# Side-chain swaps in a minibinder for SCD2

Our target is the coiled-coil domain-containing protein SCD2, from Pentapetalae.

Target sequence: MDGFGNVFQACSTCIAELSLEEAEDVSFKESWLTYFWRRAKVHGVEEDIAEDRLHFWISRSATSPTSHDAVDVERGLTELRKLGIEQQIWEASRREIDQSSSLPVQYSGEEEDTTL

Starting minibinder: GERRELRRFLRRVDRDLAELREVKRDEPDNRMVHFAYEYLKEIRADALKALERPSAASVARVAPAVRSGEIITRRFVRAYRAR

Folding the sequences together gives this model.
């Protein structure tokens, strides 16, 4: 009948209608994603992707989350899991503890190159 | 000012680290607790770095990290104590 029930139609920019708890949950997940991508970058895990994702999540965590952000964080967590980022960071940090740091260029080159 | 706020953030982070240390001690093989602890240490380091040049910008950058660290800590501590 009328558009009066669509007061939020004027807010079609669709800035989030997350509850406080939902917004806090999204912010937590954004911080978590930022952290893991930062660690990935530090440990040389998926560096190109990690650089891009780190920048993305830093910028998103600077603003109040929206319902679109809630979808994006779930996709981001799925990506982290699918790429095995957590496990790769864990393994890299364990290697660094055991070895202190292994930087032999020739060996690292083969390691980087191969295919293992 | 900003220096005092950053010192307050450090105290909050140190409190969180102390709580996570208890969980970490009791669950030494829990990778997620390890990552949460390392996350808090990074926040602490960032706050310390901000203390070298306190500013409204550094407070604004550090404040949300401190809050997220608190939320993470509470989730892990609450789950641990519910066991």
């Amino acid at each position: 009948m009328d558009g009066f029930g669509n007061v939020f139609q004027a807010c079609s920019t669709c800035i989030a209608e997350l509850s406080l708890e939902e917004a806090e949950d999204v912010s937590f997940k954004e911080s978590w994603l930022t952290y893991f991508w930062r660690r990935a970058k530090v440990h040389g895990v998926e560096e190109d992707i990690a650089e891009d994702r780190l920048h993305f999540w830093i910028s998103r965590s600077a603003t109040s989350p929206t319902s679109h952000d809630a979808v994006d964080v779930e996709r981001g967590l799925t990506e982290l899991r699918k790429l095995g980022i957590e496990q790769q960071i864990w393994e890299a940090s364990r290697r660094e503890i055991d070895q202190s740091s292994s930087l032999p260029v020739q060996y690292s080159g083969e390691e980087e190159d191969t295919t293992l | 000012g900003e220096r005092r706020e950053l010192r307050r953030f450090l105290r909050r982070v140190d409190r969180d680290l102390a709580e996570l240390r208890e969980v970490k001690r009791d669950e030494p093989d829990n990778r997620m607790v390890h990552f949460a602890y390392e996350y808090l240490k990074e926040i602490r380091a960032d706050a310390l770095k901000a203390l070298e040049r306190p500013s409204a910008a550094s407070v604004a950058r550090v404040a949300p990290a401190v809050r997220s660290g608190e939320i993470i800590t509470r989730r892990f501590v609450r789950a641990y104590r519910a066991r």

Every structure and binding effect we discuss is inferred by computation, and none is measured.

## R31V

We begin in binder helix 2, where R31 rests against the target's W90, and swap in valine. Predicted binding is weaker, so the start remains our working design. The mutant cannot be placed reliably on the target; perhaps a short, branched side chain fits this spot poorly.

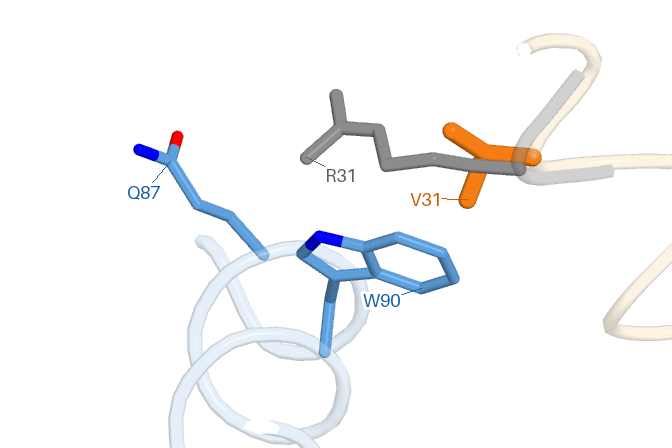
R31V overlaid on the earlier pose near target Q87 and W90, with the old side chain gray, the new one orange and target residues blue. Throughout, dashed lines are the polar contacts of just the one model drawn; the text counts only contacts that most of the models share.

## I71E

In helix 3, I71 touches the target's E24 and F28. Glutamate here is predicted to be tolerated, and we keep isoleucine. E71 still meets F28, suggesting that its carbon stem supplies enough packing.

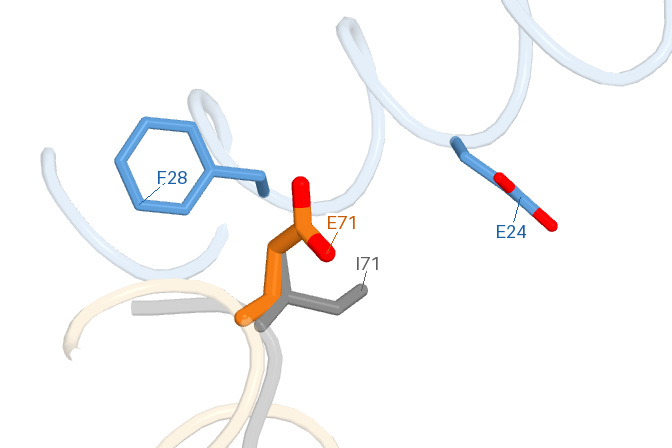
I71E beside target E24 and F28.

## F76L

Binder F76 lies against target W32, and this mutant makes it leucine. Predicted binding is unchanged; F76 stays. Leucine finds no lasting contact, but a new salt bridge from binder R67 to target E24 may compensate.

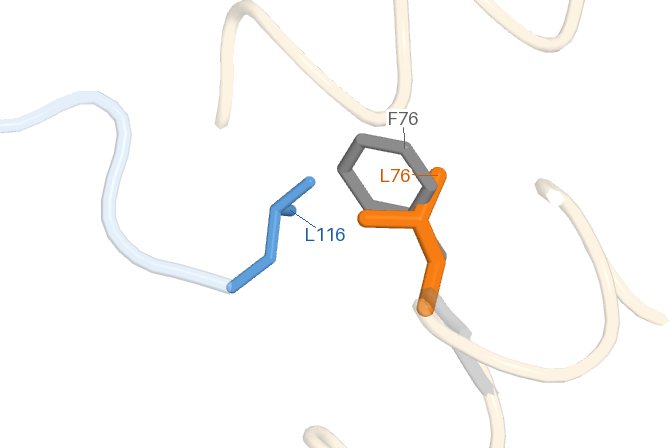
F76L near target L116, with the old binder overlaid on the new pose.

## E42D

Binder E42 touches target Y35 and forms salt bridges with target R38 and R39. Shortening it to aspartate leaves predicted affinity about level, so the swap is set aside. D42 loses the bridges and only grazes Y35. The binder shifts, bringing its Y39 against target F28 and W32, which may offset the losses.

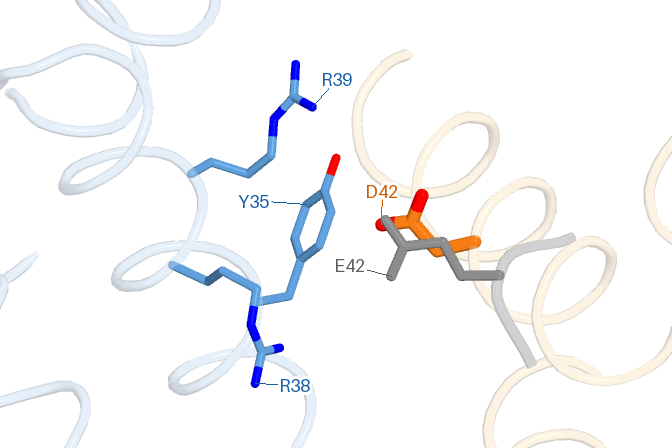
E42D with target Y35, R38 and R39.

## E38A

Now alanine replaces binder E38, which only brushes target Y35. Predicted binding holds steady, and the working design stands. The pose moves and A38 skims target Y35 and R39, so the glutamate probably contributes little overall.

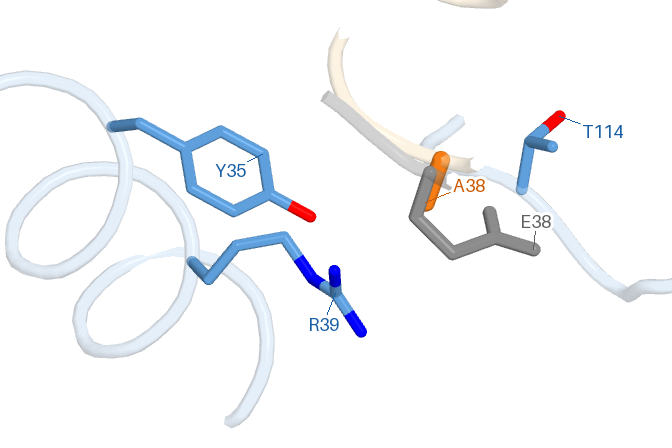
E38A among target Y35, R39 and T114.

## R31P

Back at binder R31, against target W90, we try proline. The swap is predicted to be tolerated, though we do not carry it forward. P31 keeps the W90 contact, and binder R67 pairs with target E24. Proline often suits the first turn of a helix, which may explain why it fares better than valine.

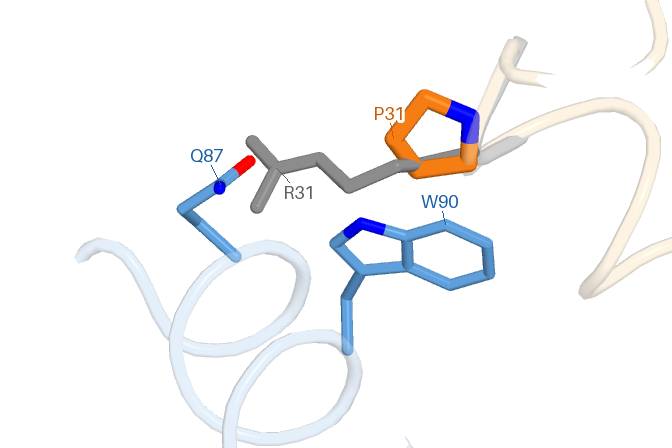
R31P near target Q87 and W90, with the old binder overlaid on the new pose.

## F35D

Binder F35 nestles among the target's W32, F36, E86, I89 and W90. With aspartate in its place, predicted affinity falls, and we keep the ring. No dependable pose emerges. The likely problem is putting a small, charged group into a largely hydrophobic pocket.

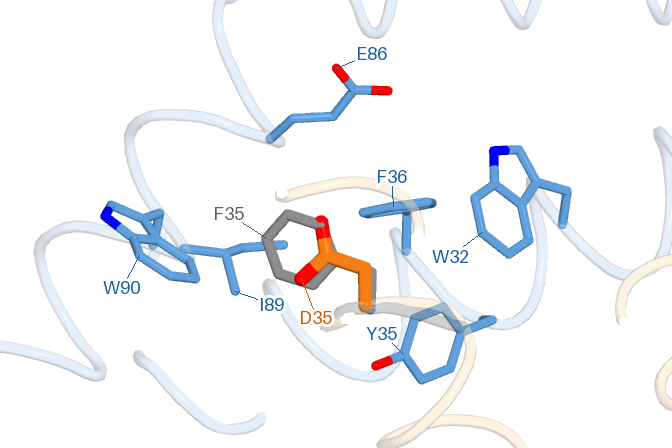
F35D overlaid on the earlier pose, amid target W32, Y35, F36, E86, I89 and W90.

## A36L

Next door, binder A36 lightly touches target W32 and becomes leucine. This is predicted to be damaging, so alanine stays. The mutant's placement is too uncertain to read contacts from, but there may be no room for a larger side chain.

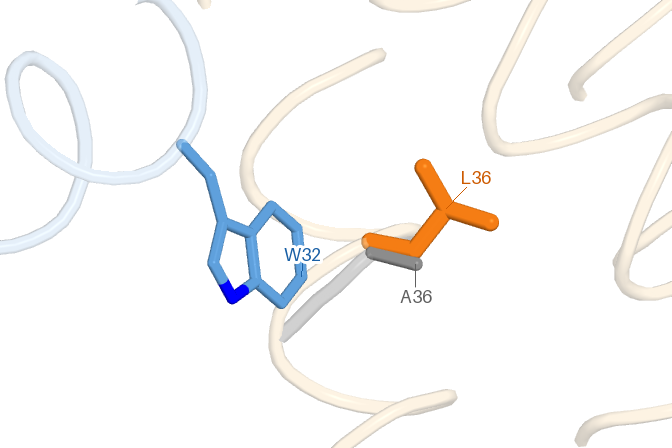
A36L overlaid on the earlier pose beside target W32.

## Y39N

Binder Y39 leans on target Y35, and we swap it for asparagine. The modelled interface improves, making this our working design. N39 still meets Y35, while the binder resettles: its I72 reaches target S31, its F76 reaches target F28, and its F35 leaves target E86. The smaller residue may let helix 3 sit more snugly.

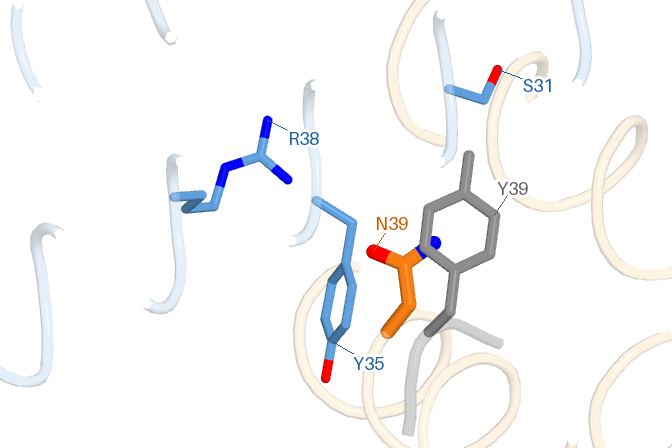
Y39N with target S31, Y35 and R38.

## K24F

Over in binder helix 1, K24 has no consistent partner on the target. When it becomes phenylalanine, predicted affinity rises, and we carry the swap forward. The pose changes, yet F24 has no consistent partner in this mutant either, so the contacts do not explain the gain.

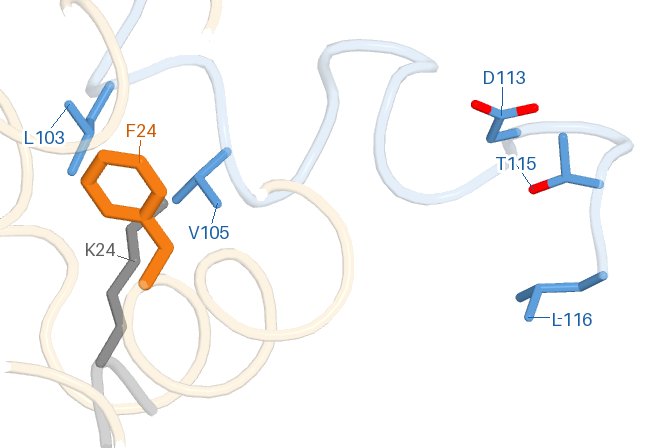
K24F with target L103, V105, D113, T115 and L116.

## E38D

We return to binder E38, still grazing target Y35, and shorten it to aspartate. Predicted binding is stronger, so D38 joins the working design. It grazes Y35 just as before, and binder H34 loses a hydrogen bond to target S93. Neither detail accounts for the improvement.

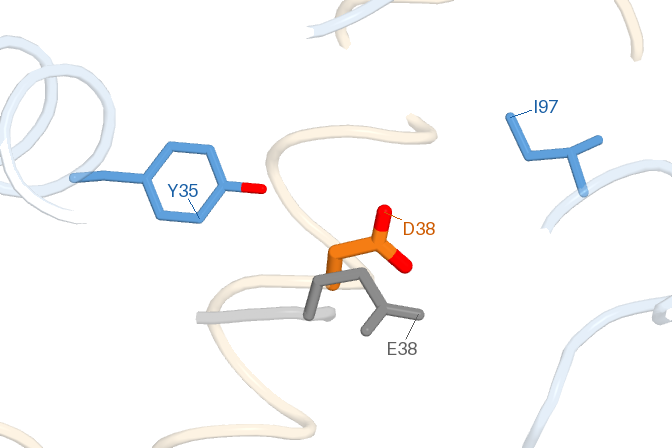
E38D near target Y35 and I97.

## E42D on the Y39N+K24F+E38D background

Binder E42 now forms salt bridges with target R38 and R39 and lies along the latter. We try aspartate again. This time the swap is predicted to be advantageous, and we keep it. D42 retains only the bridge to R39. The shorter acid may suit the repositioned binder; notice that a neutral swap can matter once other residues change.

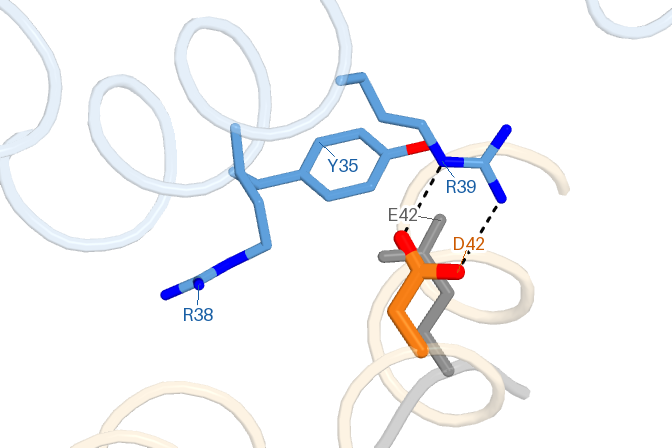
E42D beside target Y35, R38 and R39.

## I72Y

Binder I72 fits against the target's F28, S31 and W32. Put tyrosine there, and the modelled interface deteriorates sharply, so we retain isoleucine. Y72 holds only F28, and in the altered pose binder I71 and R75 lose their packing with target S27 and F28, respectively. The bulky ring probably pries helix 3 away, outweighing new contacts from helix 2.

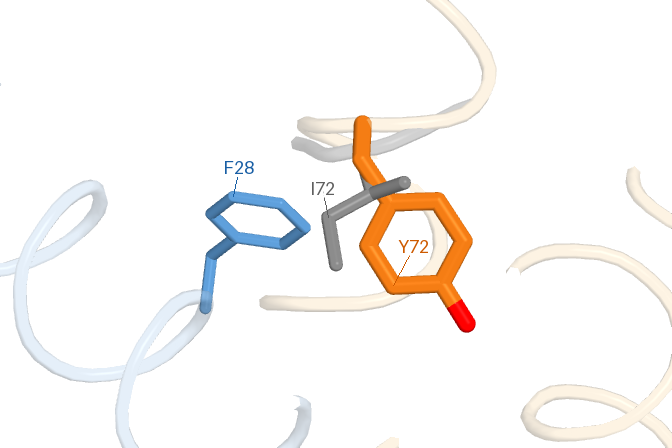
I72Y beside target F28, with the old binder overlaid on the new pose.

## S68K

Binder S68, hydrogen-bonded to target S31, becomes lysine. We see essentially no change in predicted binding, and serine stays. The binder moves, with K68 lying along target S31 and T34 and hydrogen-bonding to target S61. One set of interactions seems to substitute for another.

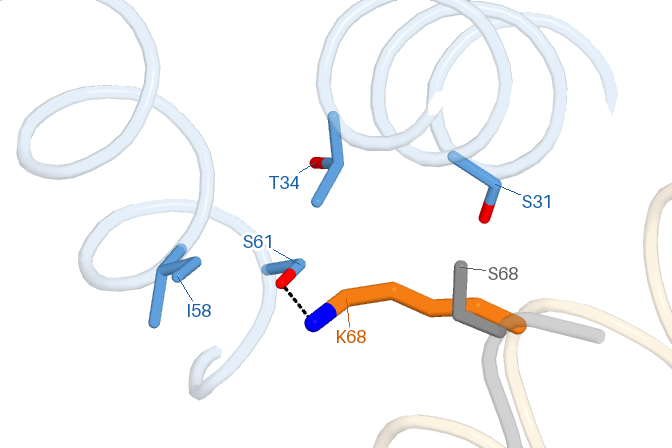
S68K among target S31, T34, I58 and S61.

## F35Q

Here glutamine replaces binder F35, now surrounded by target W32, Y35, F36, I89 and W90. Predicted binding is reduced, and we drop the mutant. In a shifted pose, Q35 hydrogen-bonds to the backbone of target E86 but no longer packs against W32 or I89. Polar bonding apparently cannot repay the lost hydrophobic contact.

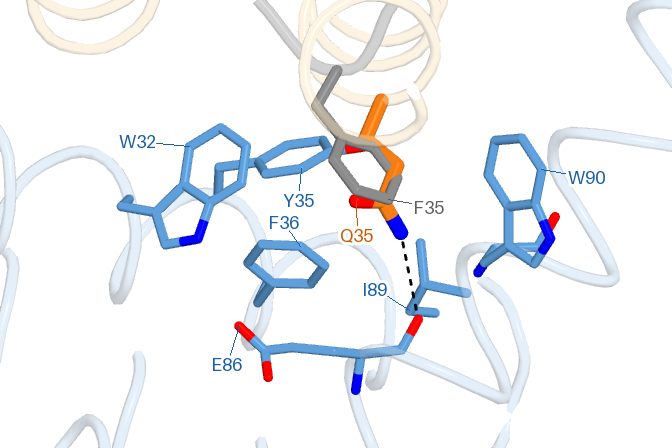
F35Q amid target W32, Y35, F36, E86, I89 and W90.

## R31W

Binder R31 now hydrogen-bonds to target Q87 as well as touching W90. With tryptophan here, predicted affinity falls steeply, so arginine remains. W31 contacts target W32, E86 and W90, but the Q87 bond disappears, the pose moves, and binder F35 parts from W32. The large ring may disturb how F35 sits in its pocket.

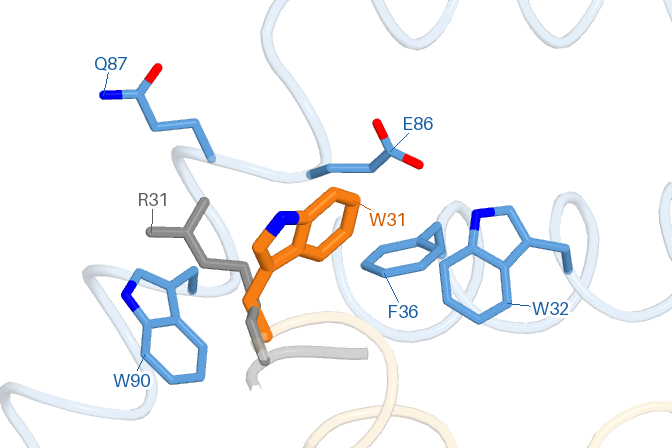
R31W with target W32, F36, E86, Q87 and W90.

## F24I

In the working design, binder F24 has come to rest on target S108. Swapping it for isoleucine weakens predicted binding, and phenylalanine stays. The binder shifts, and I24 makes no lasting contact. The ring's reach may help, although its original benefit came without any steady contact.

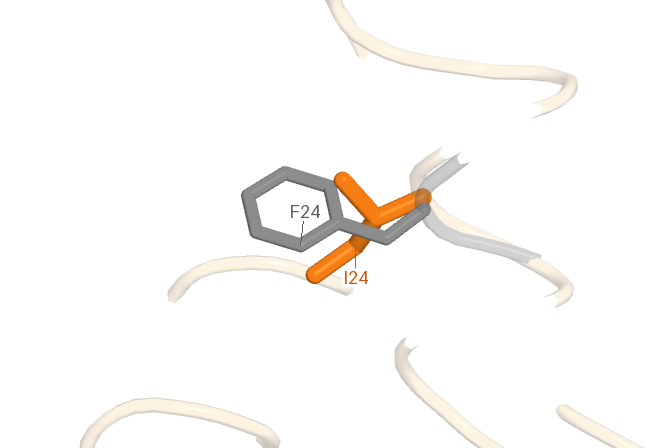
F24I with the old binder overlaid on the new pose and no target residue close enough to draw.

## F35Y

This mutant adds just a hydroxyl to binder F35, in its pocket of target W32, Y35, F36, I89 and W90. Predicted binding is far weaker, and we keep phenylalanine. The new tyrosine retains the aromatic neighbours but trades target I89 for E86. Plausibly, the pocket accommodates a polar tip poorly.

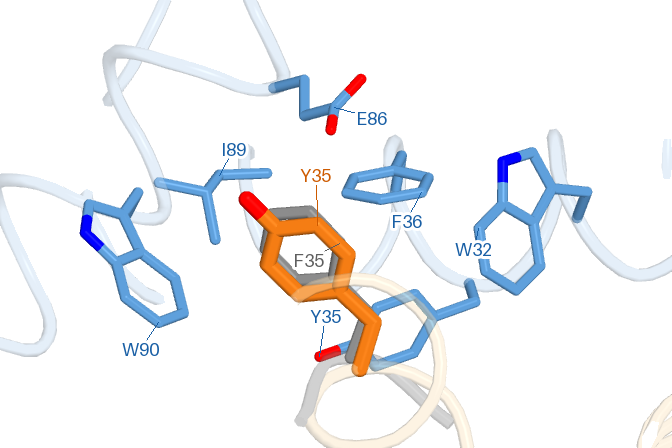
Binder swap F35Y amid target W32, Y35, F36, E86, I89 and W90.

## F76M

Binder F76 now spans target F28 and W32, and we try methionine. The modelled interface deteriorates, so the working design stands. M76 touches only F28 as the pose shifts, although binder D42 gains a salt bridge to target R38. A flexible chain probably covers this aromatic patch less well than a ring.

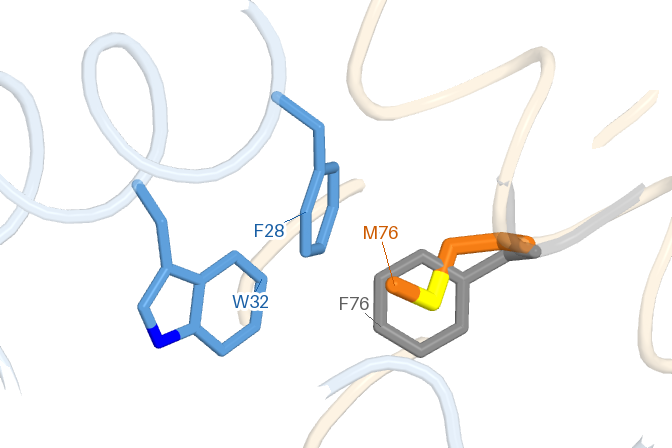
F76M beside target F28 and W32, with the old binder overlaid on the new pose.

## K24F+E38D+Y39N+E42D

The best design of the series carries these four swaps. Its predicted binding is far stronger than the start's, and its interface is modelled with confidence.

Final sequence: GERRELRRFLRRVDRDLAELREVFRDEPDNRMVHFAYDNLKDIRADALKALERPSAASVARVAPAVRSGEIITRRFVRAYRAR

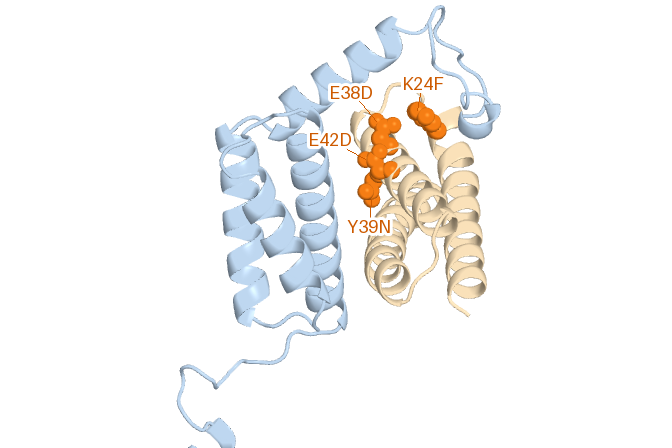
The final complex, with the target pale blue, the binder pale orange and the side chains of K24F+E38D+Y39N+E42D as orange spheres.

So what does SCD2 want from a binder? The predictions favor well-fitted hydrophobic side chains against its aromatic surface. On binder helix 2, F35 fills the pocket of target W32, Y35, F36, I89 and W90, flanked by binder R31, M32 and H34. On helix 3, I72 and F76 cover target F28 and W32, with leucine tolerated at 76 in the starting design.

Around that core, they favor compact polar residues at binder positions 38, 39 and 42, and phenylalanine at 24. Charges pair up, binder D42 with target R39 and binder R75 with target D25. Binder positions 68 and 71 look more forgiving.

What they disfavor in the binder is polarity at 35, even a single hydroxyl, extra bulk at 36 or 72, valine or tryptophan at 31, and giving up the rings at 24 and 76 for isoleucine and methionine, respectively.